# Shaping a nanobody against ketosteroid isomerase

Our target, ketosteroid isomerase: MSQNVPVPTALRAFIDATNSGDSAAFVDVFTHDAVLDDWGRVFHGHDGIATWNSTDNIGVRSHFELVGLERTDDPARVVATLAVTGGGYNGTGPMTFEFRGDRIARLVIAPAK

Our starting nanobody: QVQLQESGGGLVQPGGSLRLSCAASGSDSNIADFGWYRQAPGKQREQVATIERGGTATYADSVKGRFTISRDNAKNTVYLQMNSLKPEDTAVYYCNAEWKVHLFNGSESWGQGTQVTVSS

Computed backbone of the complex, before any changes:
Amino acid sequence: MSQNVPVPTALRAFIDATNSGDSAAFVDVFTHDAVLDDWGRVFHGHDGIATWNSTDNIGVRSHFELVGLERTDDPARVVATLAVTGGGYNGTGPMTFEFRGDRIARLVIAPAK
Amino acid sequence: QVQLQESGGGLVQPGGSLRLSCAASGSDSNIADFGWYRQAPGKQREQVATIERGGTATYADSVKGRFTISRDNAKNTVYLQMNSLKPEDTAVYYCNAEWKVHLFNGSESWGQGTQVTVSS
């Protein structure tokens, strides 16, 4: 009997691209109309995602470890608990991912509390 | 560092109205959430209302339907419209602002408070 919650392909790609510092691969994980909501700052499409990546992610040398993964009532949406290090920071908190196929359509990052 | 200045407090009769304002200075456009909190003598500080950058608001049950929080992002200012005031609304009201430092970590600032007194 398995208790595994499978890691979505796009979530694995999101983590791998961040950890390898591959900004082109990072942006490609998202759909072209994706929305990233970071503490209420909203970034639209690949241009917005690339901006966020340069200011808040790869550009500040973020490194992620997947700590937990929870399903939601929507099968296209999961809550991943990520431990982040890099840039003199560490912390653990949730990111909410909504997928369309093998890509991220929406990502929400909010305070850990 | 963000500095917050509240205004609009005062003495009002029950059933009256007040509008609180709180302007943030020394900040950029990066304030994620504003909030109003209050503390009556001998009580713990309590959340009254919060508002996200996009305008989504949350209220304590005791003020729902009577208070409205709003924000003007161009002015970095948050407001609290307080209608149908009751003596139990008497408190010092504090403005709070929270912004992101890194992914899951934030920082916050508090105002010095403005007194609201509801008395007949």
């Amino acid at each position: 009997m398995s208790q595994n919650v499978p890691v979505p392909t796009a979530l694995r790609a999101f983590i791998d691209a961040t950890n390898s510092g591959d900004s082109a691969a990072f942006v490609d994980v998202f759909t072209h109309d994706a929305v990233l909501d970071d503490w209420g700052r909203v970034f639209h499409g690949h241009d917005g995602i690339a901006t966020w990546n340069s200011t808040d992610n790869i550009g500040v040398r973020s490194h992620f470890e997947l700590v937990g993964l929870e399903r939601t009532d929507d099968p296209a949406r999961v809550v991943a608990t990520l431990a982040v290090t890099g840039g003199g920071y560490n912390g653990t908190g949730p990111m909410t991912f909504e997928f369309r196929g093998d890509r991220i359509a929406r990502l929400v990052i909010a305070p850990a509390k | 560092q963000v500095q917050l200045q509240e205004s609009g407090g005062g003495l009002v009769q029950p059933g009256g109205s007040l509008r609180l304002s709180c302007a943030a200075s020394g900040s950029d456009s990066n304030i994620a959430d504003f909030g109003w909190y209050r503390q009556a003598p001998g009580k713990q500080r309590e959340q009254v209302a919060t508002i996200e950058r996009g305008g989504t608001a949350t209220y304590a049950d005791s003020v729902k339907g009577r208070f409205t929080i709003s924000r003007d992002n161009a002015k970095n200012t948050v407001y609290l419209q307080m209608n149908s005031l009751k003596p139990e609304d008497t408190a010092v009201y504090y403005c709070n602002a929270e912004w992101k430092v890194h992914l899951f970590n934030g920082s916050e600032s508090w105002g010095q408070g403005t007194q609201v007194t509801v008395s007949s």

The site combines strand residues such as L82, V84, M95 and I109 with loops carrying W39 and Y89, and charges at D38, R41 and D56. The binder initially reaches it mainly through CDR3, with R53 from CDR2 alongside. Numbering runs sequentially along each chain, without an antibody scheme.

Every structure and outcome here is a prediction, with no measured affinity behind it. Each trial mutates the binder and is compared with the working design, the best so far.

## Trial 1: Positions 99 and 104

We begin in CDR3, with W to Y at position 99 and F to W at position 104. W99 grazes the target's W39, while F104 lies across its strands, including V84, M95 and I109.

The pair is predicted to boost binding and becomes the working design. Y99 remains peripheral, but W104 adds hydrogen bonds to the backbone of the target's P94 and A112. Tryptophan offers a broad ring and an NH donor, making it the likelier contributor, though neither mutation is tested alone.

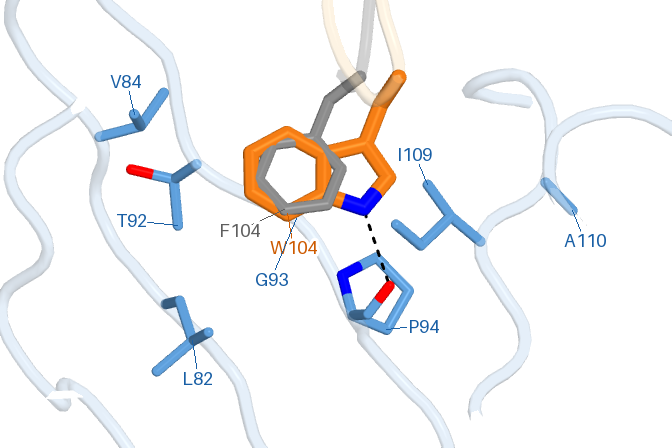
F to W at position 104 near target V84, P94 and I109, with the old side chain gray, the new one orange and target residues blue. The close-ups each come from a single predicted structure, whose polar contacts are dashed; the text follows the consensus of the predictions, so the two can differ.

## Trial 2: Positions 30 and 104

Now take N to Y at position 30, in CDR1, and W to F at position 104. N30 barely reaches the target's D38 and R41; W104 covers the strands.

This variant underperforms in silico. Y30 meets the target's W39 and R41, but F104 lacks the hydrogen bonds to P94 and A112, a plausible cost.

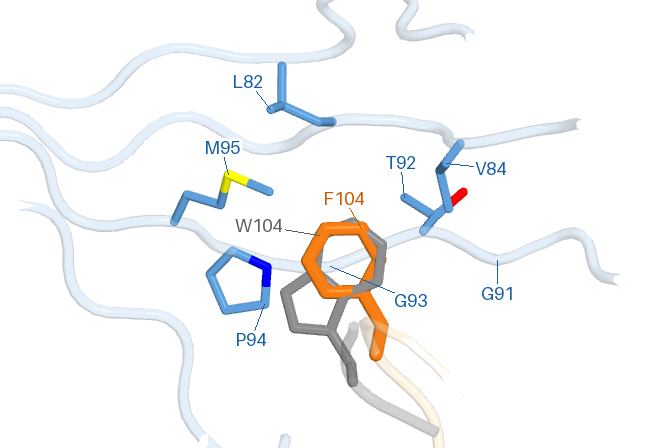
W to F at position 104, with target V84, P94 and M95.

## Trial 3: Positions 53 and 99

Here the mutations are R to G at position 53 and Y to H at position 99. R53 hydrogen-bonds to the backbone of the target's W39, which Y99 only brushes.

By the model, the result is far less likely to bind. H99 is just as peripheral, while G53 holds no steady contact. Losing arginine's reach may be responsible.

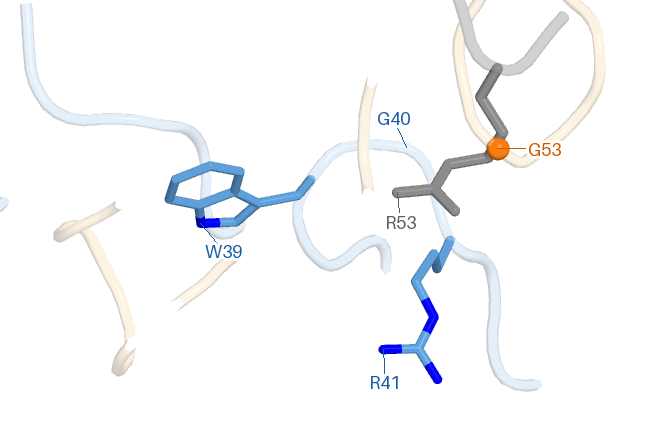
R to G at position 53, beside target W39, G40 and R41.

## Trial 4: Positions 53 and 99

At the same positions we try R to I at position 53 and Y to R at position 99, again replacing the residues that bond to and brush the target's W39.

The changes are expected to hurt. I53 rests against the target's R41, and R99 hardly touches W39. Isoleucine's side chain cannot donate a hydrogen bond, so packing alone may be a poor substitute.

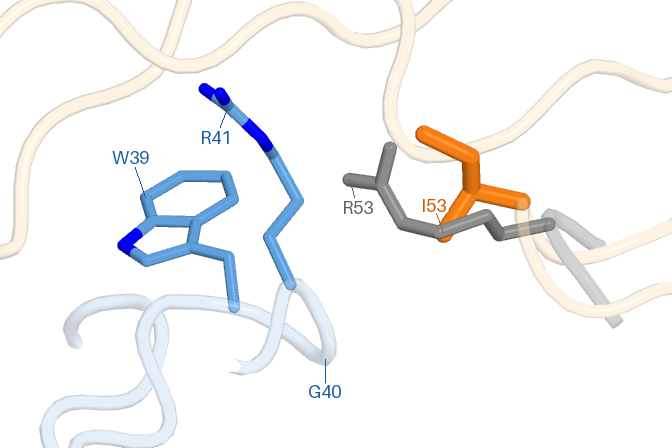
R to I at position 53, beside target W39, G40 and R41.

## Trial 5: Positions 98 and 101

Next come E to Y at position 98 and V to T at position 101. Neither old CDR3 residue has a steady target contact.

The variant is superior by the score, and we keep both mutations. Y98 packs against the target's W39, T101 stays uninvolved, and the binder's D28 gains a backbone hydrogen bond with target R41. An aromatic partner for W39 is a reasonable explanation, though T101 could help shape the loop.

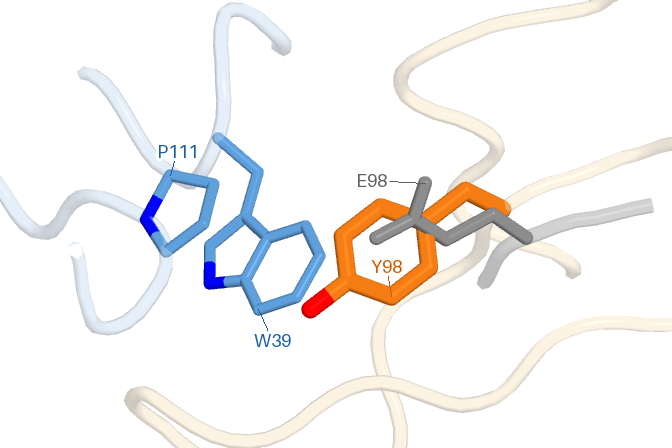
E to Y at position 98, with target W39 and P111.

## Trial 6: Positions 30 and 105

We combine N to Y at position 30 with N to D at position 105. N30 now hydrogen-bonds to the target's D38, both side chain and backbone, and leans on R41. N105 bonds to and packs against target Y89.

Together they are predicted to diminish binding. D105 preserves the Y89 contacts, but Y30 keeps only R41, and the binder's D28 loses its bond. The lost polar contacts in CDR1 probably matter.

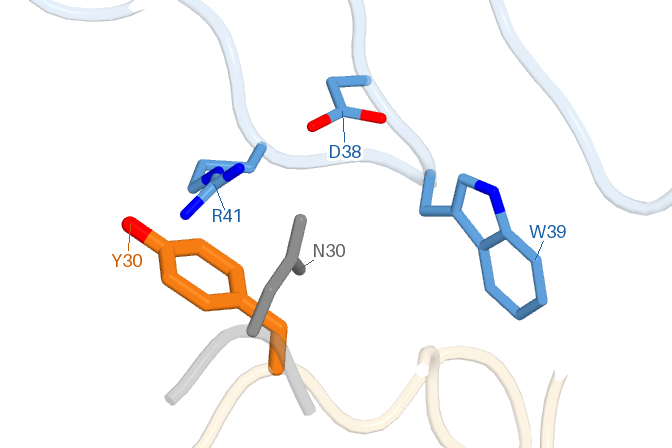
N to Y at position 30, near target D38, W39 and R41.

## Trial 7: Positions 30 and 32

Within CDR1, we pair N to Y at position 30 with A to S at position 32. N30 holds the target's D38 and R41, and A32 sits against W39.

This design is far inferior by the score. S32 still meets W39, but Y30 gives up D38, and the binder's D28 and R53 both lose contact with target R41. The disturbance seems to spread along this edge of the site.

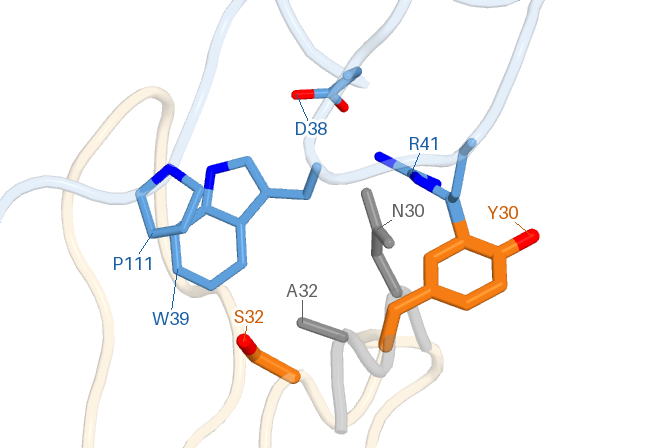
N to Y at position 30 and A to S at position 32, with target D38, W39 and R41.

## Trial 8: Positions 53 and 104

Consider R to E at position 53 and W to V at position 104. R53 lies against the target's G40 and R41, while W104 spans the strands.

The model finds this variant much less likely to bind. E53 scarcely reaches the target, forming no salt bridge with R41. V104 loses L82, P94 and A112, hydrogen bonds included. Valine is probably too small, although the charge reversal may share the blame.

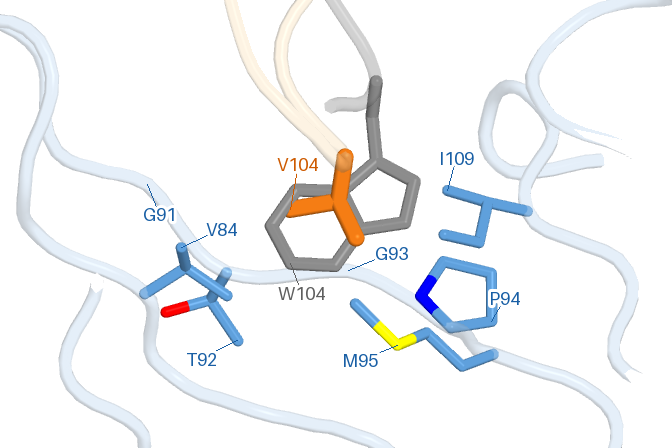
W to V at position 104, with target V84, P94 and M95.

## Trial 9: Positions 98 and 103

We make Y to L at position 98 and L to G at position 103. Y98 packs against the target's W39; L103 bonds to W39 through the backbone and contacts F64 and V84.

The pair is expected to hurt badly. The model cannot place this binder with confidence, so there are no new contacts to read. Removing an aromatic ring and a hydrophobic anchor together could explain that.

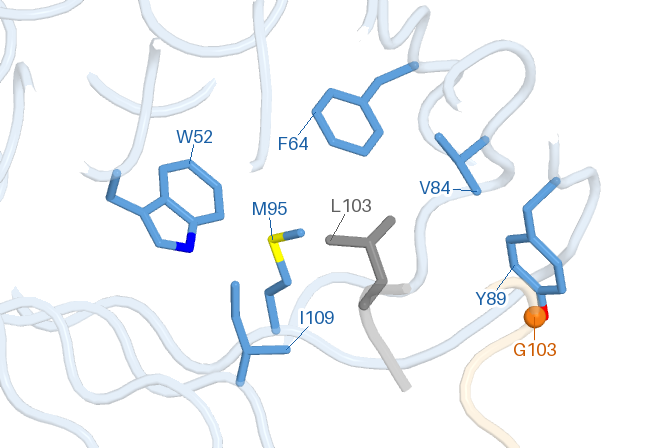
L to G at position 103, laid onto the earlier design's pose, with target F64, V84 and M95.

## Trial 10: Positions 30 and 103

Now we try N to G at position 30 and L to F at position 103. N30 engages the target's D38 and R41, and L103 touches W39, F64 and V84.

Predicted binding is about unchanged, so the working design stands. G30 makes no lasting contact, while F103 extends to the target's W52, S62, Y89 and M95. Fuller hydrophobic packing may offset the loss in CDR1.

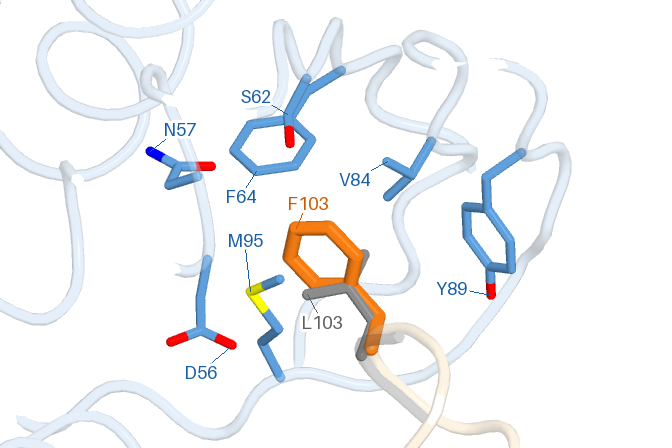
L to F at position 103, among target F64, V84, Y89 and M95.

## Trial 11: Positions 103 and 105

Take L to M at position 103 with N to D at position 105. L103 packs against the target's F64 and V84, and N105 hydrogen-bonds to Y89.

This variant outperforms in silico and becomes the working design. M103 keeps the W39 backbone bond and F64, trading V84 for W52, M95 and I109. D105 only packs against Y89, which now bonds with the binder's W104 instead. Flexible methionine may fit this hydrophobic pocket better, but its effect is not isolated.

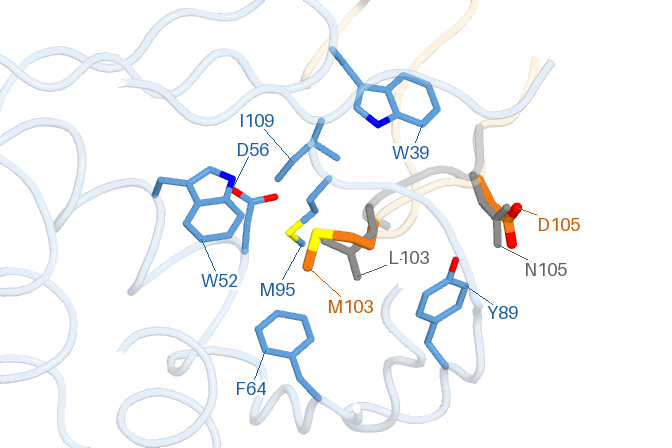
L to M at position 103 and N to D at position 105, with target W52, Y89, M95 and I109.

## Trial 12: Positions 30 and 103

Our mutations are N to G at position 30 and M to P at position 103. N30 touches the target's D38 and R41; M103 reaches W52, F64, M95 and I109.

The combination is inferior by the score. G30 again lets go, and P103 keeps the W39 bond but packs only against Y89. Unlike phenylalanine, proline leaves the pocket largely empty, so probably nothing compensates.

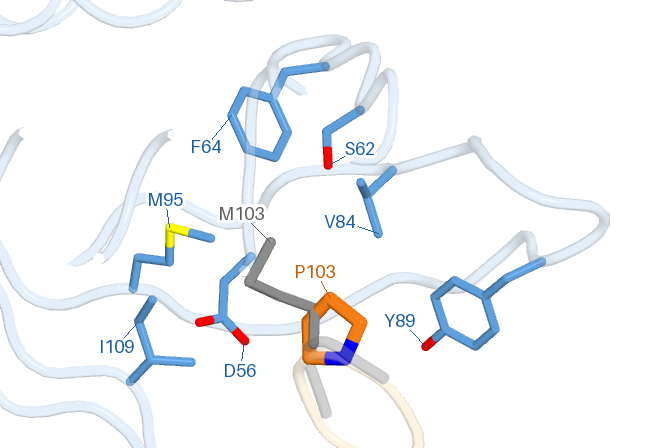
M to P at position 103, with target F64, Y89, M95 and I109.

## Trial 13: Positions 30 and 105

We swap amide and acid: N to D at position 30 and D to N at position 105. N30 bonds to the backbone of the target's D38, and D105 rests on Y89.

The swap is predicted to diminish binding. D30 retains R41 packing but loses that bond, perhaps because aspartate lacks the amide donor and repels D38. N105 leaves Y89 and merely skims W39.

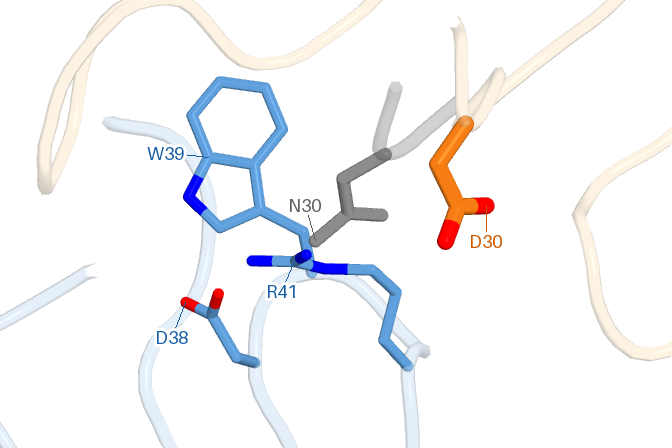
N to D at position 30, near target D38 and R41.

## Trial 14: Positions 104 and 105

Here we have W to P at position 104 and D to T at position 105. W104 covers the target's strands and bonds to Y89, P94 and A112; D105 leans on Y89.

The variant underperforms severely in silico. P104 gains a backbone bond with target W39 but loses tryptophan's bonds and its reach to L82 and I109. T105 moves to G91. A small, rigid residue apparently cannot replace the indole.

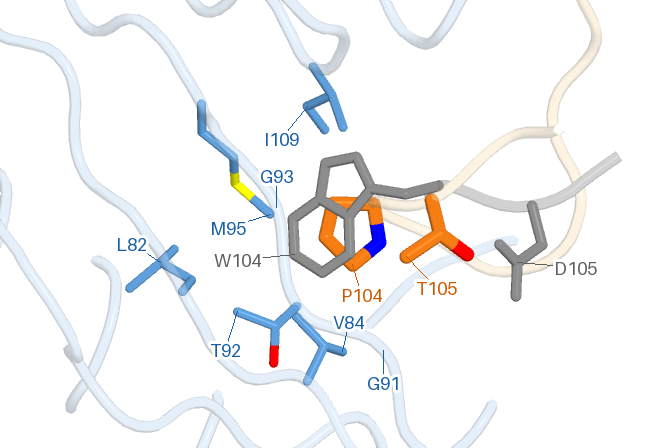
W to P at position 104 and D to T at position 105, with target L82, G91 and I109.

## Trial 15: Positions 98 and 102

Next are Y to T at position 98 and H to S at position 102. Y98 sits against the target's W39, and H102 against Y89.

By the model, binding becomes far less likely. T98 loses contact, S102 only grazes the target, and the binder's N30 and K100 lose contacts with target D38. Giving up the tyrosine may unsettle the interface, though serine could contribute.

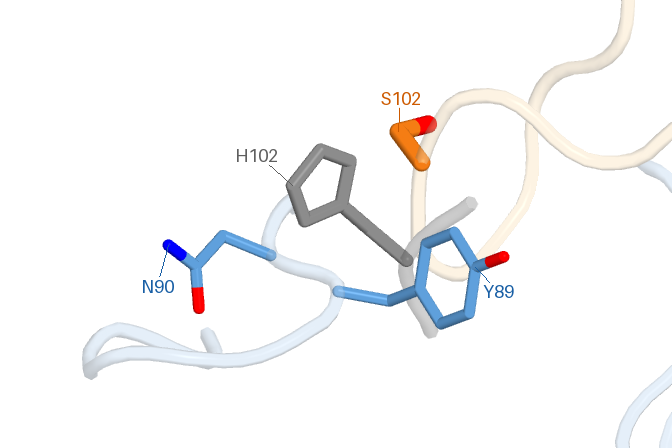
H to S at position 102, beside target Y89 and N90.

## Trial 16: Positions 28 and 30

In CDR1, we make D to T at position 28 and N to Y at position 30. D28 has a backbone hydrogen bond with the target's R41; N30 bonds to D38's backbone and touches R41.

The pair is expected to help, and we carry it forward. T28 has no steady contact, but Y30 now hydrogen-bonds to the target's D38 and D56 and packs against R41 and Y89. The binder's K100 gives up its salt bridge with D56. Every earlier Y30 variant kept D28, so threonine may let the loop seat the ring differently, though CDR3 has also changed.

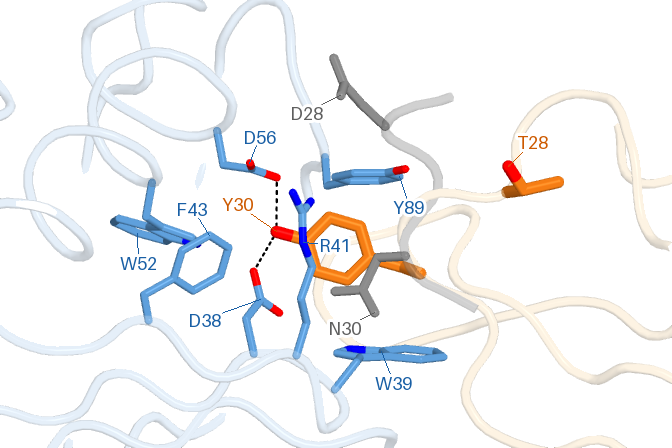
N to Y at position 30 and D to T at position 28, with target D38, R41, D56 and Y89.

## Trial 17: Positions 32 and 102

We try A to S at position 32 and H to G at position 102. A32 packs against the target's W39, while H102 now barely meets W39, Y89 and N90.

The two designs are about level by the score, and the working design stays. S32 and G102 keep essentially the same contacts, suggesting that neither side chain is critical here.

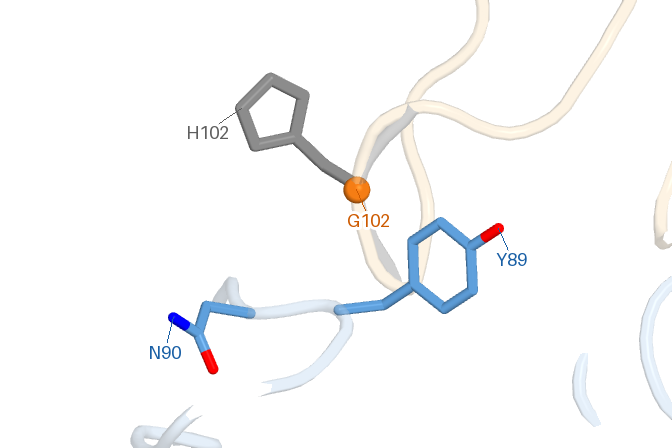
H to G at position 102, beside target Y89 and N90.

## What the target wants

The best design comes from trial 16. It is far superior to the start by the score, with a confidently predicted interface.

Its sequence: QVQLQESGGGLVQPGGSLRLSCAASGSTSYIADFGWYRQAPGKQREQVATIERGGTATYADSVKGRFTISRDNAKNTVYLQMNSLKPEDTAVYYCNAYYKTHMWDGSESWGQGTQVTVSS

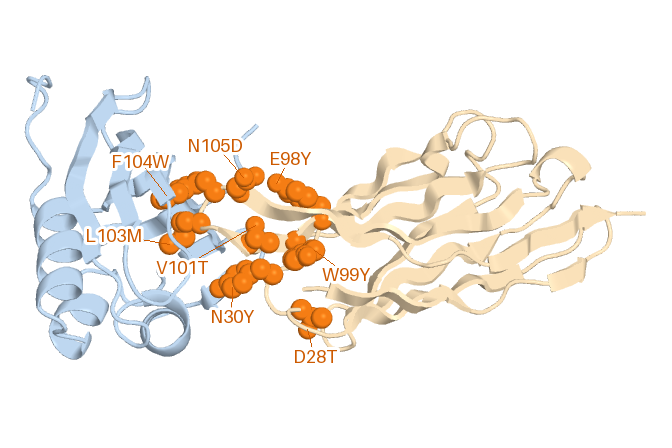
The final complex, with the target pale blue, the binder pale orange and side chains that differ from the start as orange spheres.

The predictions favor large hydrophobic anchors in the binder's CDR3. Position 104 prefers tryptophan, covering the target's strands and bonding to the backbone of P94 and A112. Position 103 suits methionine, which ends up against target V84, Y89, N90 and I109; leucine and phenylalanine also appear workable.

Around these anchors, the model favors tyrosine at position 98 against the target's W39, and arginine at position 53 beside G40 and R41. The binder's K100, never mutated, retains a salt bridge with target D38. Tyrosine at position 30 links the target's D38 and D56, but is favored only alongside T28. Positions 32 and 102 look tolerant of small residues, and the separate roles of 99, 101 and 105 remain unresolved.

Since mutations came in pairs, the cautions are inferences too: avoid glycine or proline at 103, smaller side chains at 104, aspartate at 30, and giving up Y98 or R53.